The starting design was a nanobody against a bacterial glyoxalase, modelled with all three of its CDR loops on the target's surface.

Target sequence: MAITSGLNHLGLAVKDLRQTTKFFTEYLNWEESGFDSSYPRTSVTDGKVRLTLWQTDQQPDLNEFDRRTNVGLHHIAFEVESEQILNETYNLLKDRVRIEFSPELVGSGPRKHMMCYEPGGIRVEFIWQGQ

Starting nanobody: QVQLQESGGGLVQPGGSLRLSCTASESISSLLYMGWYRQISGKERELVARIFSKGGSTDYSDSVKGRFTITRDNTKNTVYLQMNSLKRGDTAVYYCNAVRFSKRRFTDIWGQGTQVTVSS

The predicted pose of the binder on its target:
Amino acid sequence: MAITSGLNHLGLAVKDLRQTTKFFTEYLNWEESGFDSSYPRTSVTDGKVRLTLWQTDQQPDLNEFDRRTNVGLHHIAFEVESEQILNETYNLLKDRVRIEFSPELVGSGPRKHMMCYEPGGIRVEFIWQGQ
Amino acid sequence: QVQLQESGGGLVQPGGSLRLSCTASESISSLLYMGWYRQISGKERELVARIFSKGGSTDYSDSVKGRFTITRDNTKNTVYLQMNSLKRGDTAVYYCNAVRFSKRRFTDIWGQGTQVTVSS
Repeated sequence: MAITSGLNHLGLAVKDLRQTTKFFTEYLNWEESGFDSSYPRTSVTDGKVRLTLWQTDQQPDLNEFDRRTNVGLHHIAFEVESEQILNETYNLLKDRVRIEFSPELVGSGPRKHMMCYEPGGIRVEFIWQGQ
Repeated sequence: QVQLQESGGGLVQPGGSLRLSCTASESISSLLYMGWYRQISGKERELVARIFSKGGSTDYSDSVKGRFTITRDNTKNTVYLQMNSLKRGDTAVYYCNAVRFSKRRFTDIWGQGTQVTVSS
């Protein structure tokens, strides 16, 4: 048995705190709490996963998210409970954020997933386990 | 079950204005978004405008940008569509729409529609 009992939270440095918070709260129906204007930073949750979102310094040479050249996050994946939810999430997001790929099988299946970029450019995956 | 009641349709001359209202039977803060679709005769229903509950972001179809404005009043559970500079091509049945995510599913909720006619 592992010593740890789960992920407590994931802290993300984000390019545009307001737009990234809006992505989770408005589009994915997550709840925000704990906004602190001094950093600034906030917290968002879907009831199972908690993210803390931390505004990066606003400077001309800010390093953009890049999974191939920056050591750190490659992507984050959230589970959805059905194929219908996966498809409807895509339909909601496709006109609001950049889509990397639309819902498709993971390999030969039965899992399906999609990938997009949240407004600050971090890669976000949605995955259905196929039941 | 959430019910939607539209009002404010009617006949108007080109260049005129109308204001549509849609009142939900429950708190609109529990919905994902509300908005308006329209069905022009002989065409499929199309999005006109929507407003998200948690942050108030709005979407508009290209054909109405700059002329129509969607707003909400959470205390009255009501969404409004202000339609200015109306054109003959805006003639349609306008449907209030709400989307809920609950019980592990998306649910579309529709009003009965209100006629808007732009004619001289």

Residues are numbered sequentially along each chain, without an antibody scheme. CDR2 lay against the target helix carrying Glu26 and reached the target's Glu31 and Arg96. CDR3 met a second helix at Ile85 and Glu88, along with nearby Glu81, while CDR1 touched the target's Asn29 and Leu92. All structures and changes in binding described here were computed, not measured. Each mutant was built from and compared with the baseline, the best design up to that point. Mutated residues always belong to the nanobody, and their contact partners to the target.

The first mutation was Lys54 to Ala in CDR2. The lysine packed on Glu26, hydrogen-bonded to Asn29 and the Trp30 backbone, and formed a salt bridge with Glu31. Computed binding went down sharply, and the mutant could not be placed reliably on the target. A methyl group offers neither reach nor charge, which probably explains the loss.

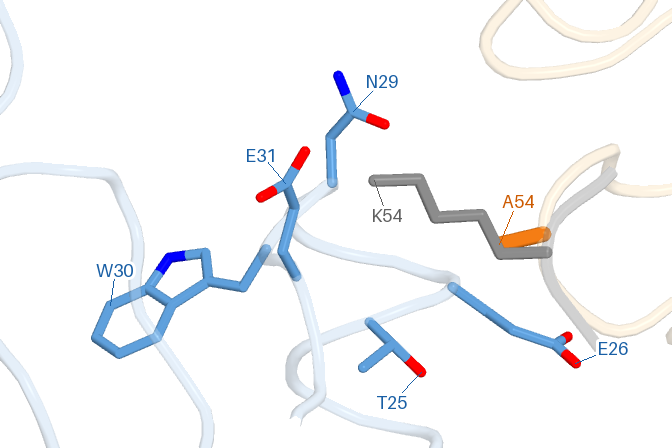
Lys54 to Ala near Glu26, Asn29 and Glu31, with the old side chain in gray, the new one in orange and target residues in blue. In every panel, a dashed line is a polar contact in that particular model; a bond that most other predictions lack is treated as absent in the text.

Gly55 to Arg in CDR2 was paired with Arg104 to His in CDR3. The glycine grazed Glu26, and the arginine packed on Glu81 and made a salt bridge with it. The pair was predicted to be strongly deleterious and left the pose uncertain. A short, mostly neutral histidine may have lost the bridge, or the new arginine may have crowded CDR2.

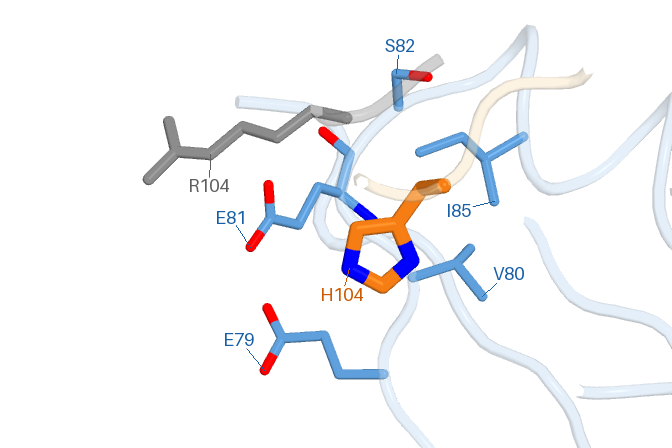
Arg104 to His, overlaid on the baseline pose near Glu81, Ser82 and Ile85.

Next came Ser57 to Asn with Arg104 to Lys. The serine, in CDR2, hydrogen-bonded to Lys22 and Glu26, and the arginine paired with Glu81. Computed binding fell steeply, with no dependable pose. Lysine kept the positive charge, so either arginine's broad guanidinium group mattered or asparagine fitted the serine's place poorly.

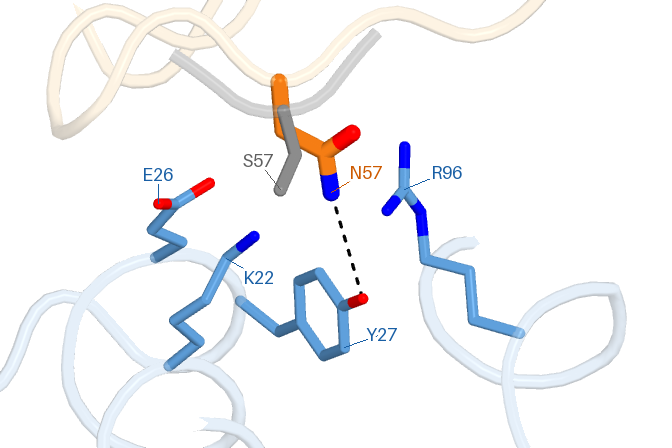
Ser57 to Asn beside Lys22 and Glu26.

Lys54 to Gln altered the residue that bridged to Glu31 and hydrogen-bonded to Asn29 and Trp30. It was predicted to be deleterious, though less so than alanine, and its placement was unclear. Glutamine retains some length and hydrogen bonding but no charge, which suggests that the salt bridge counted.

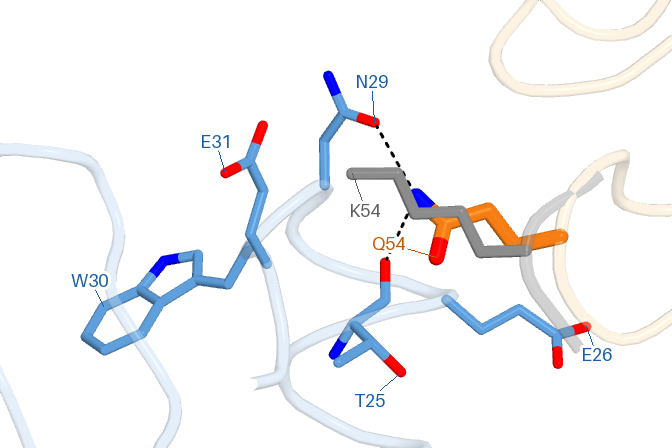
Lys54 to Gln near Asn29, Trp30 and Glu31.

Phe101 to Tyr added a hydroxyl to a CDR3 ring that rested on Ile85. Computed binding went down, and no trustworthy pose emerged. The polar group may have been unwelcome beside a hydrophobic partner.

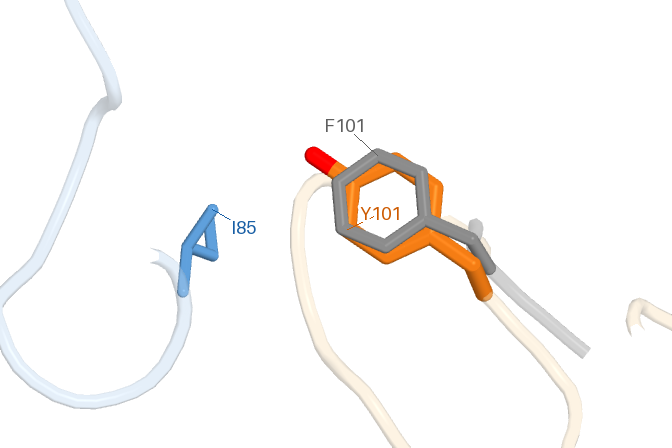
Phe101 to Tyr next to Ile85.

Asp59 to Glu lengthened a CDR2 side chain that packed on Arg96 and formed a salt bridge with it. This was predicted to be beneficial, and the mutant became the baseline. Glu59 kept the bridge without the packing, while the backbones of Gly55 and Gly56 gained hydrogen bonds to Glu26. Lys54 traded its hydrogen bonds to Asn29 and Trp30 for packing on Asn29, and Tyr33 lost contact with Leu92. The extra methylene may have let CDR2 settle against the helix while still reaching Arg96.

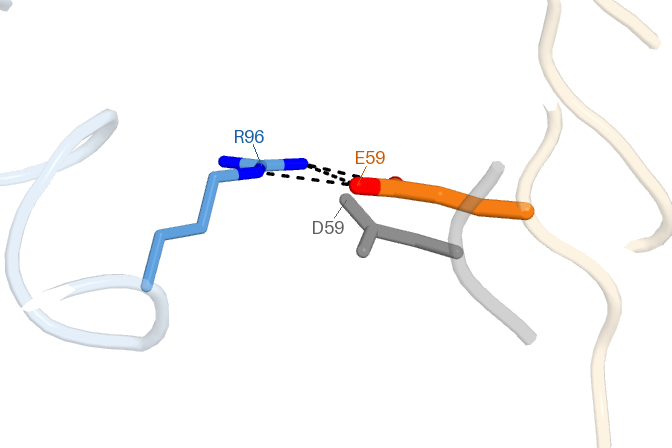
Asp59 to Glu facing Arg96.

Leu32 to Lys in CDR1 came with Phe52 to Trp in CDR2. The leucine lay against Asn29, and the phenylalanine against Glu26 and Tyr27. Together they were predicted to be highly deleterious, and the model found no convincing arrangement. Either a charge at a packing position or an oversized ring could have been responsible.

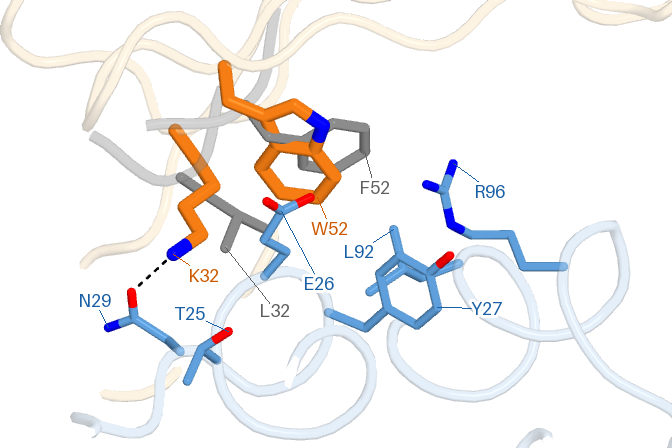
Phe52 to Trp and Leu32 to Lys near Glu26, Tyr27 and Asn29.

Phe52 to Arg and Gly55 to Ile changed the ring on Glu26 and Tyr27 and a glycine whose backbone bonded to Glu26. Computed binding dropped a long way, leaving the complex poorly defined. Arginine may have been repelled by the target's Arg96, and a branched isoleucine may have strained the loop.

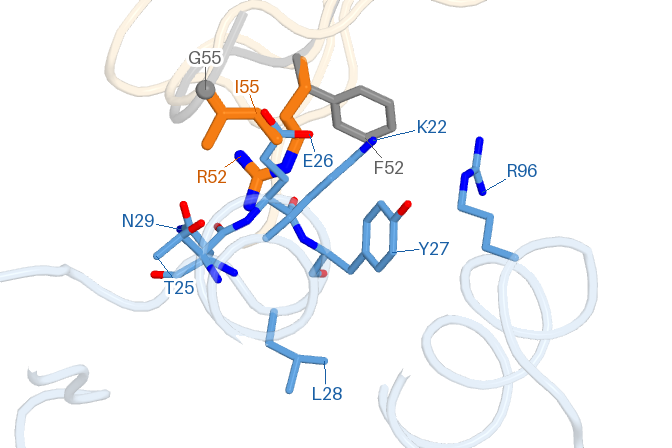
Phe52 to Arg and Gly55 to Ile, overlaid on the baseline pose near Glu26, Tyr27 and Arg96.

Leu32 to Ile was combined with Ser57 to Pro. The leucine packed on Asn29, while the serine bonded to Lys22 and, through both side chain and backbone, to Glu26. The prediction was strongly deleterious, without a settled pose. Proline has neither a hydroxyl nor a backbone NH, making it the likelier cause, though it was not tested alone.

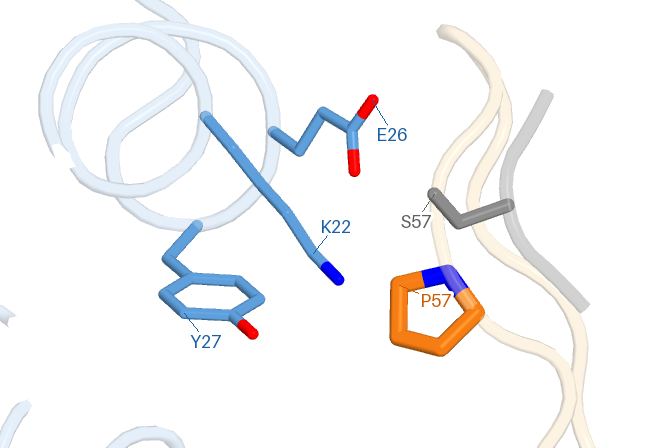
Ser57 to Pro beside Lys22, Glu26 and Tyr27.

Arg50 to Leu in CDR2 accompanied Phe106 to Trp in CDR3. The arginine sat close to the like charge of Arg96, and the phenylalanine packed on Ile85 and Glu88. Computed binding went up greatly, and both mutations entered the baseline. Leu50 only brushed Arg96, while Trp106 packed on Glu88 and Leu92 and made a backbone hydrogen bond to Gln84. The Arg104 backbone gained a bond to Ser82, although Lys103 came near the target's similarly charged Lys48. Relief of repulsion and wider coverage of the helix were both plausible causes, and their shares could not be separated.

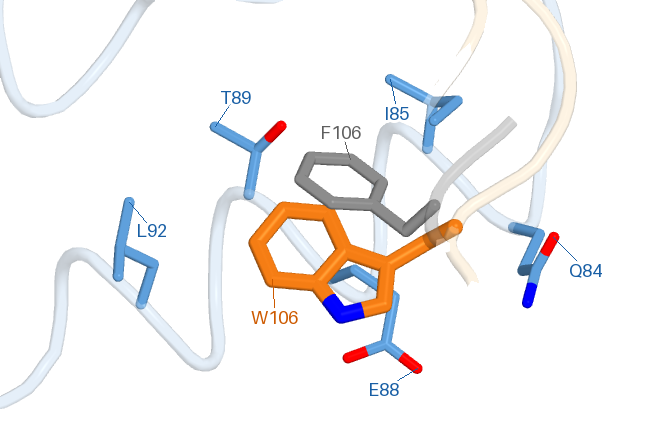
Phe106 to Trp along Gln84, Ile85, Glu88 and Leu92.

Glu59 to Met replaced the salt-bridge partner of Arg96. Computed binding went far down, and the nanobody's position became uncertain. Methionine is similar in length but uncharged, pointing to the carboxylate as the important feature.

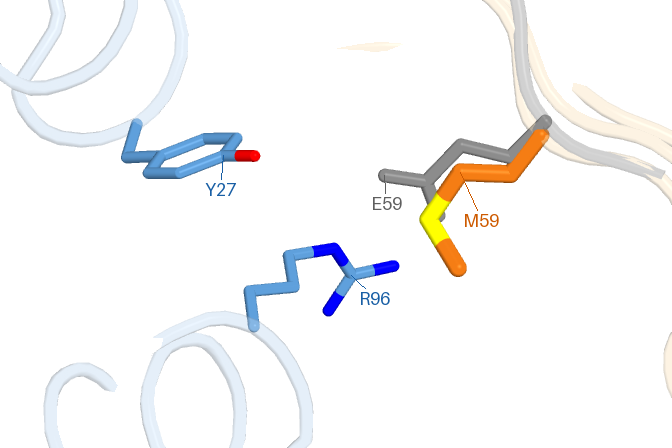
Glu59 to Met, overlaid on the baseline pose near Tyr27 and Arg96.

Phe101 to Leu and Asp108 to Asn were both in CDR3. By then the phenylalanine only skimmed Asn29, and the aspartate had no lasting target contact. The combination was predicted to be beneficial and was carried forward. Leu101 packed on Asn29, while Asn108 still made no steady contact. A smaller nonpolar side chain may have fitted better, but an indirect effect of removing the charge at 108 could not be excluded.

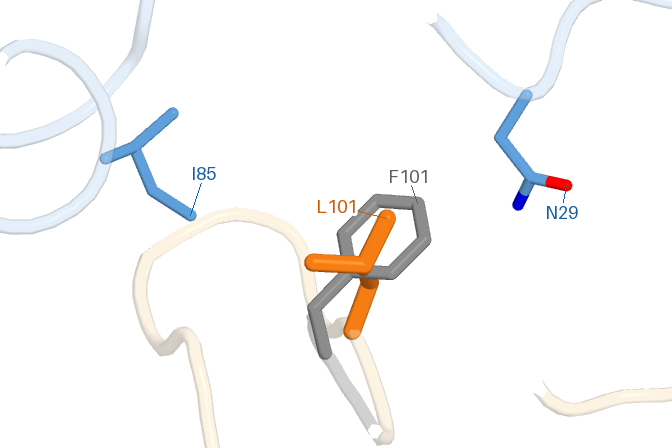
Phe101 to Leu near Asn29 and Ile85.

Glu59 to Arg and Leu101 to Gly changed the residues that met Arg96 and Asn29, respectively. A large fall in computed binding followed, with no reliable placement. The first mutation presumably turned attraction into repulsion, and the second removed a packing side chain, so either could have contributed.

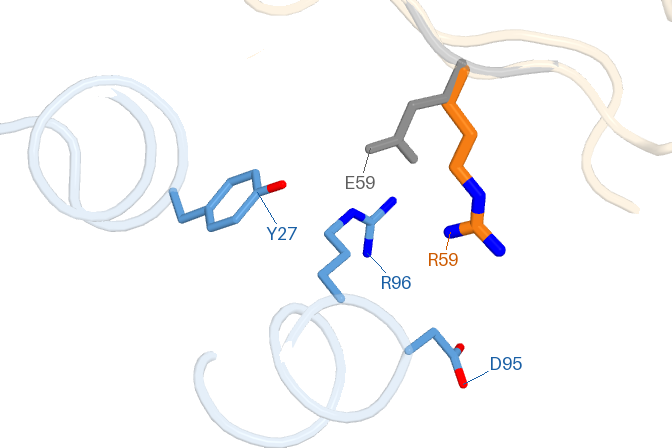
Glu59 to Arg, overlaid on the baseline pose near Tyr27, Asp95 and Arg96.

Tyr33 to Phe in CDR1 was joined by Ser57 to Tyr. Tyr33 was again resting on Leu92, and the serine hydrogen-bonded to Glu26. This mutant was predicted to be severely deleterious, and its pose was doubtful. A bulky ring at 57 may have pushed CDR2 off the helix, although the hydroxyl lost at 33 might also have mattered.

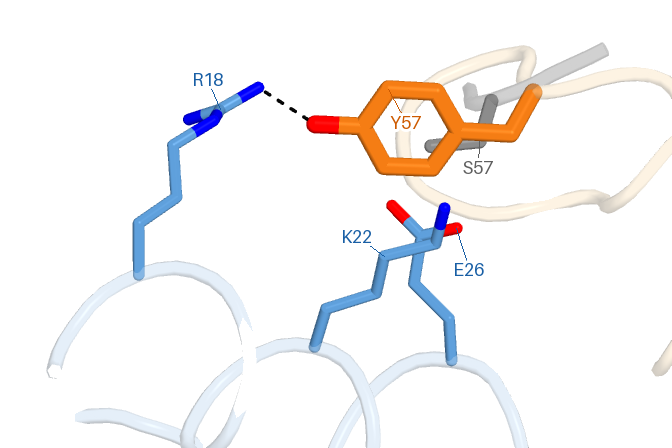
Ser57 to Tyr near Arg18, Lys22 and Glu26.

Lys54 to Trp replaced a side chain that now lay along Thr25, Glu26 and Asn29 and bridged to Glu31. Computed binding declined heavily, and no clear pose was found. Like alanine and glutamine, tryptophan cannot form the salt bridge, and its added surface apparently did not compensate.

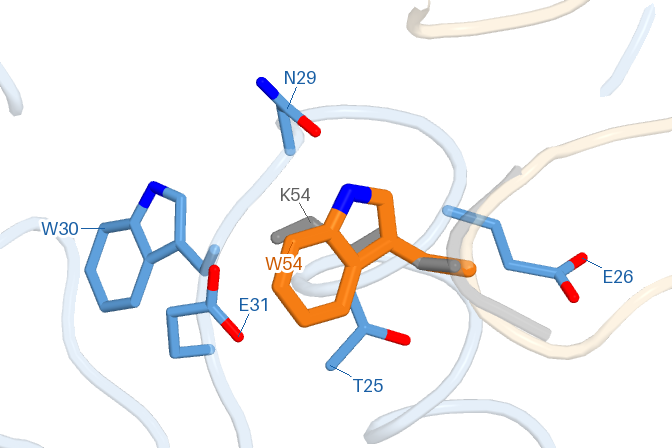
Lys54 to Trp, overlaid on the baseline pose near Thr25, Glu26, Asn29 and Glu31.

Phe52 to Trp was also tried with Glu59 to Trp. The phenylalanine packed on Glu26, Tyr27 and Leu92, and the glutamate paired with Arg96. The result was predicted to be strongly deleterious, with the binding mode unresolved. Losing the carboxylate may have been enough, as with methionine, so the effect of Trp52 itself stayed unknown.

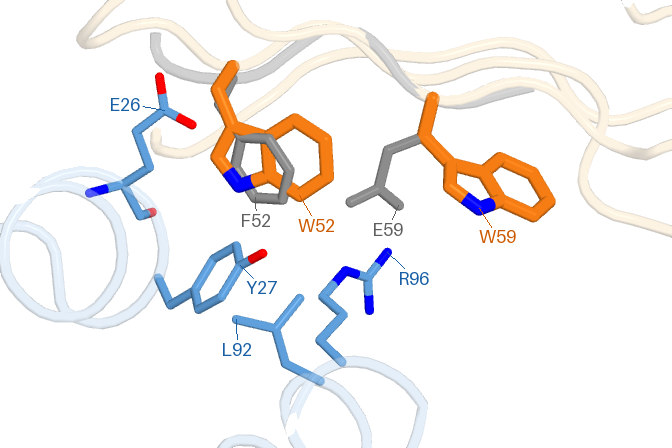
Phe52 to Trp and Glu59 to Trp, overlaid on the baseline pose near Tyr27, Leu92 and Arg96.

The best design overall carried Arg50 to Leu, Asp59 to Glu, Phe101 to Leu, Phe106 to Trp and Asp108 to Asn. Its computed binding was far above that of the start, and its interface was modelled with confidence.

Final nanobody: QVQLQESGGGLVQPGGSLRLSCTASESISSLLYMGWYRQISGKERELVALIFSKGGSTEYSDSVKGRFTITRDNTKNTVYLQMNSLKRGDTAVYYCNAVRLSKRRWTNIWGQGTQVTVSS

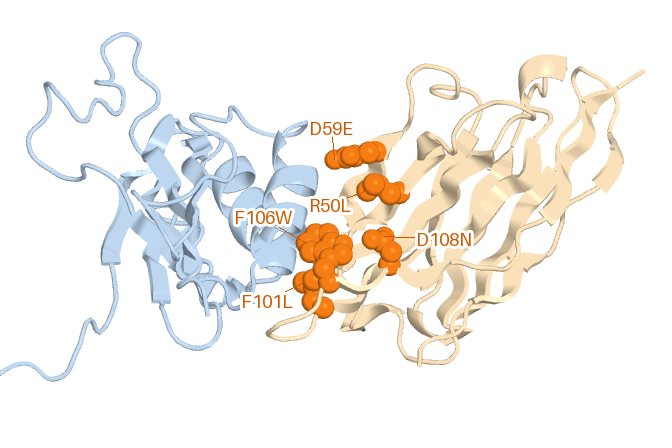
The final complex, with the target in pale blue, the nanobody in pale orange and side chains that differ from the start as orange spheres.

The predictions most clearly favored two charge pairs in CDR2: a lysine at 54 for the target's Glu31, and an acid at 59, preferably glutamate, for its Arg96. Between them, the small Gly55, Gly56 and Ser57 hydrogen-bonded to Glu26, and Phe52 covered Glu26, Tyr27 and Leu92. In CDR1, Leu32 and Tyr33 packed on Asn29 and Leu92. In CDR3, the favored design had a large aromatic at 106 across Ile85, Glu88 and Leu92, a leucine at 101 on Asn29, and Lys103 and Arg104 by Glu81.

The predictions argued against removing the charge at 54 or 59 and against tyrosine at 101. Less directly, because the evidence came from paired mutations, they argued against positive charge near the target's Arg96, larger side chains or proline in the stretch from 55 to 57, and replacing Phe52 or Arg104.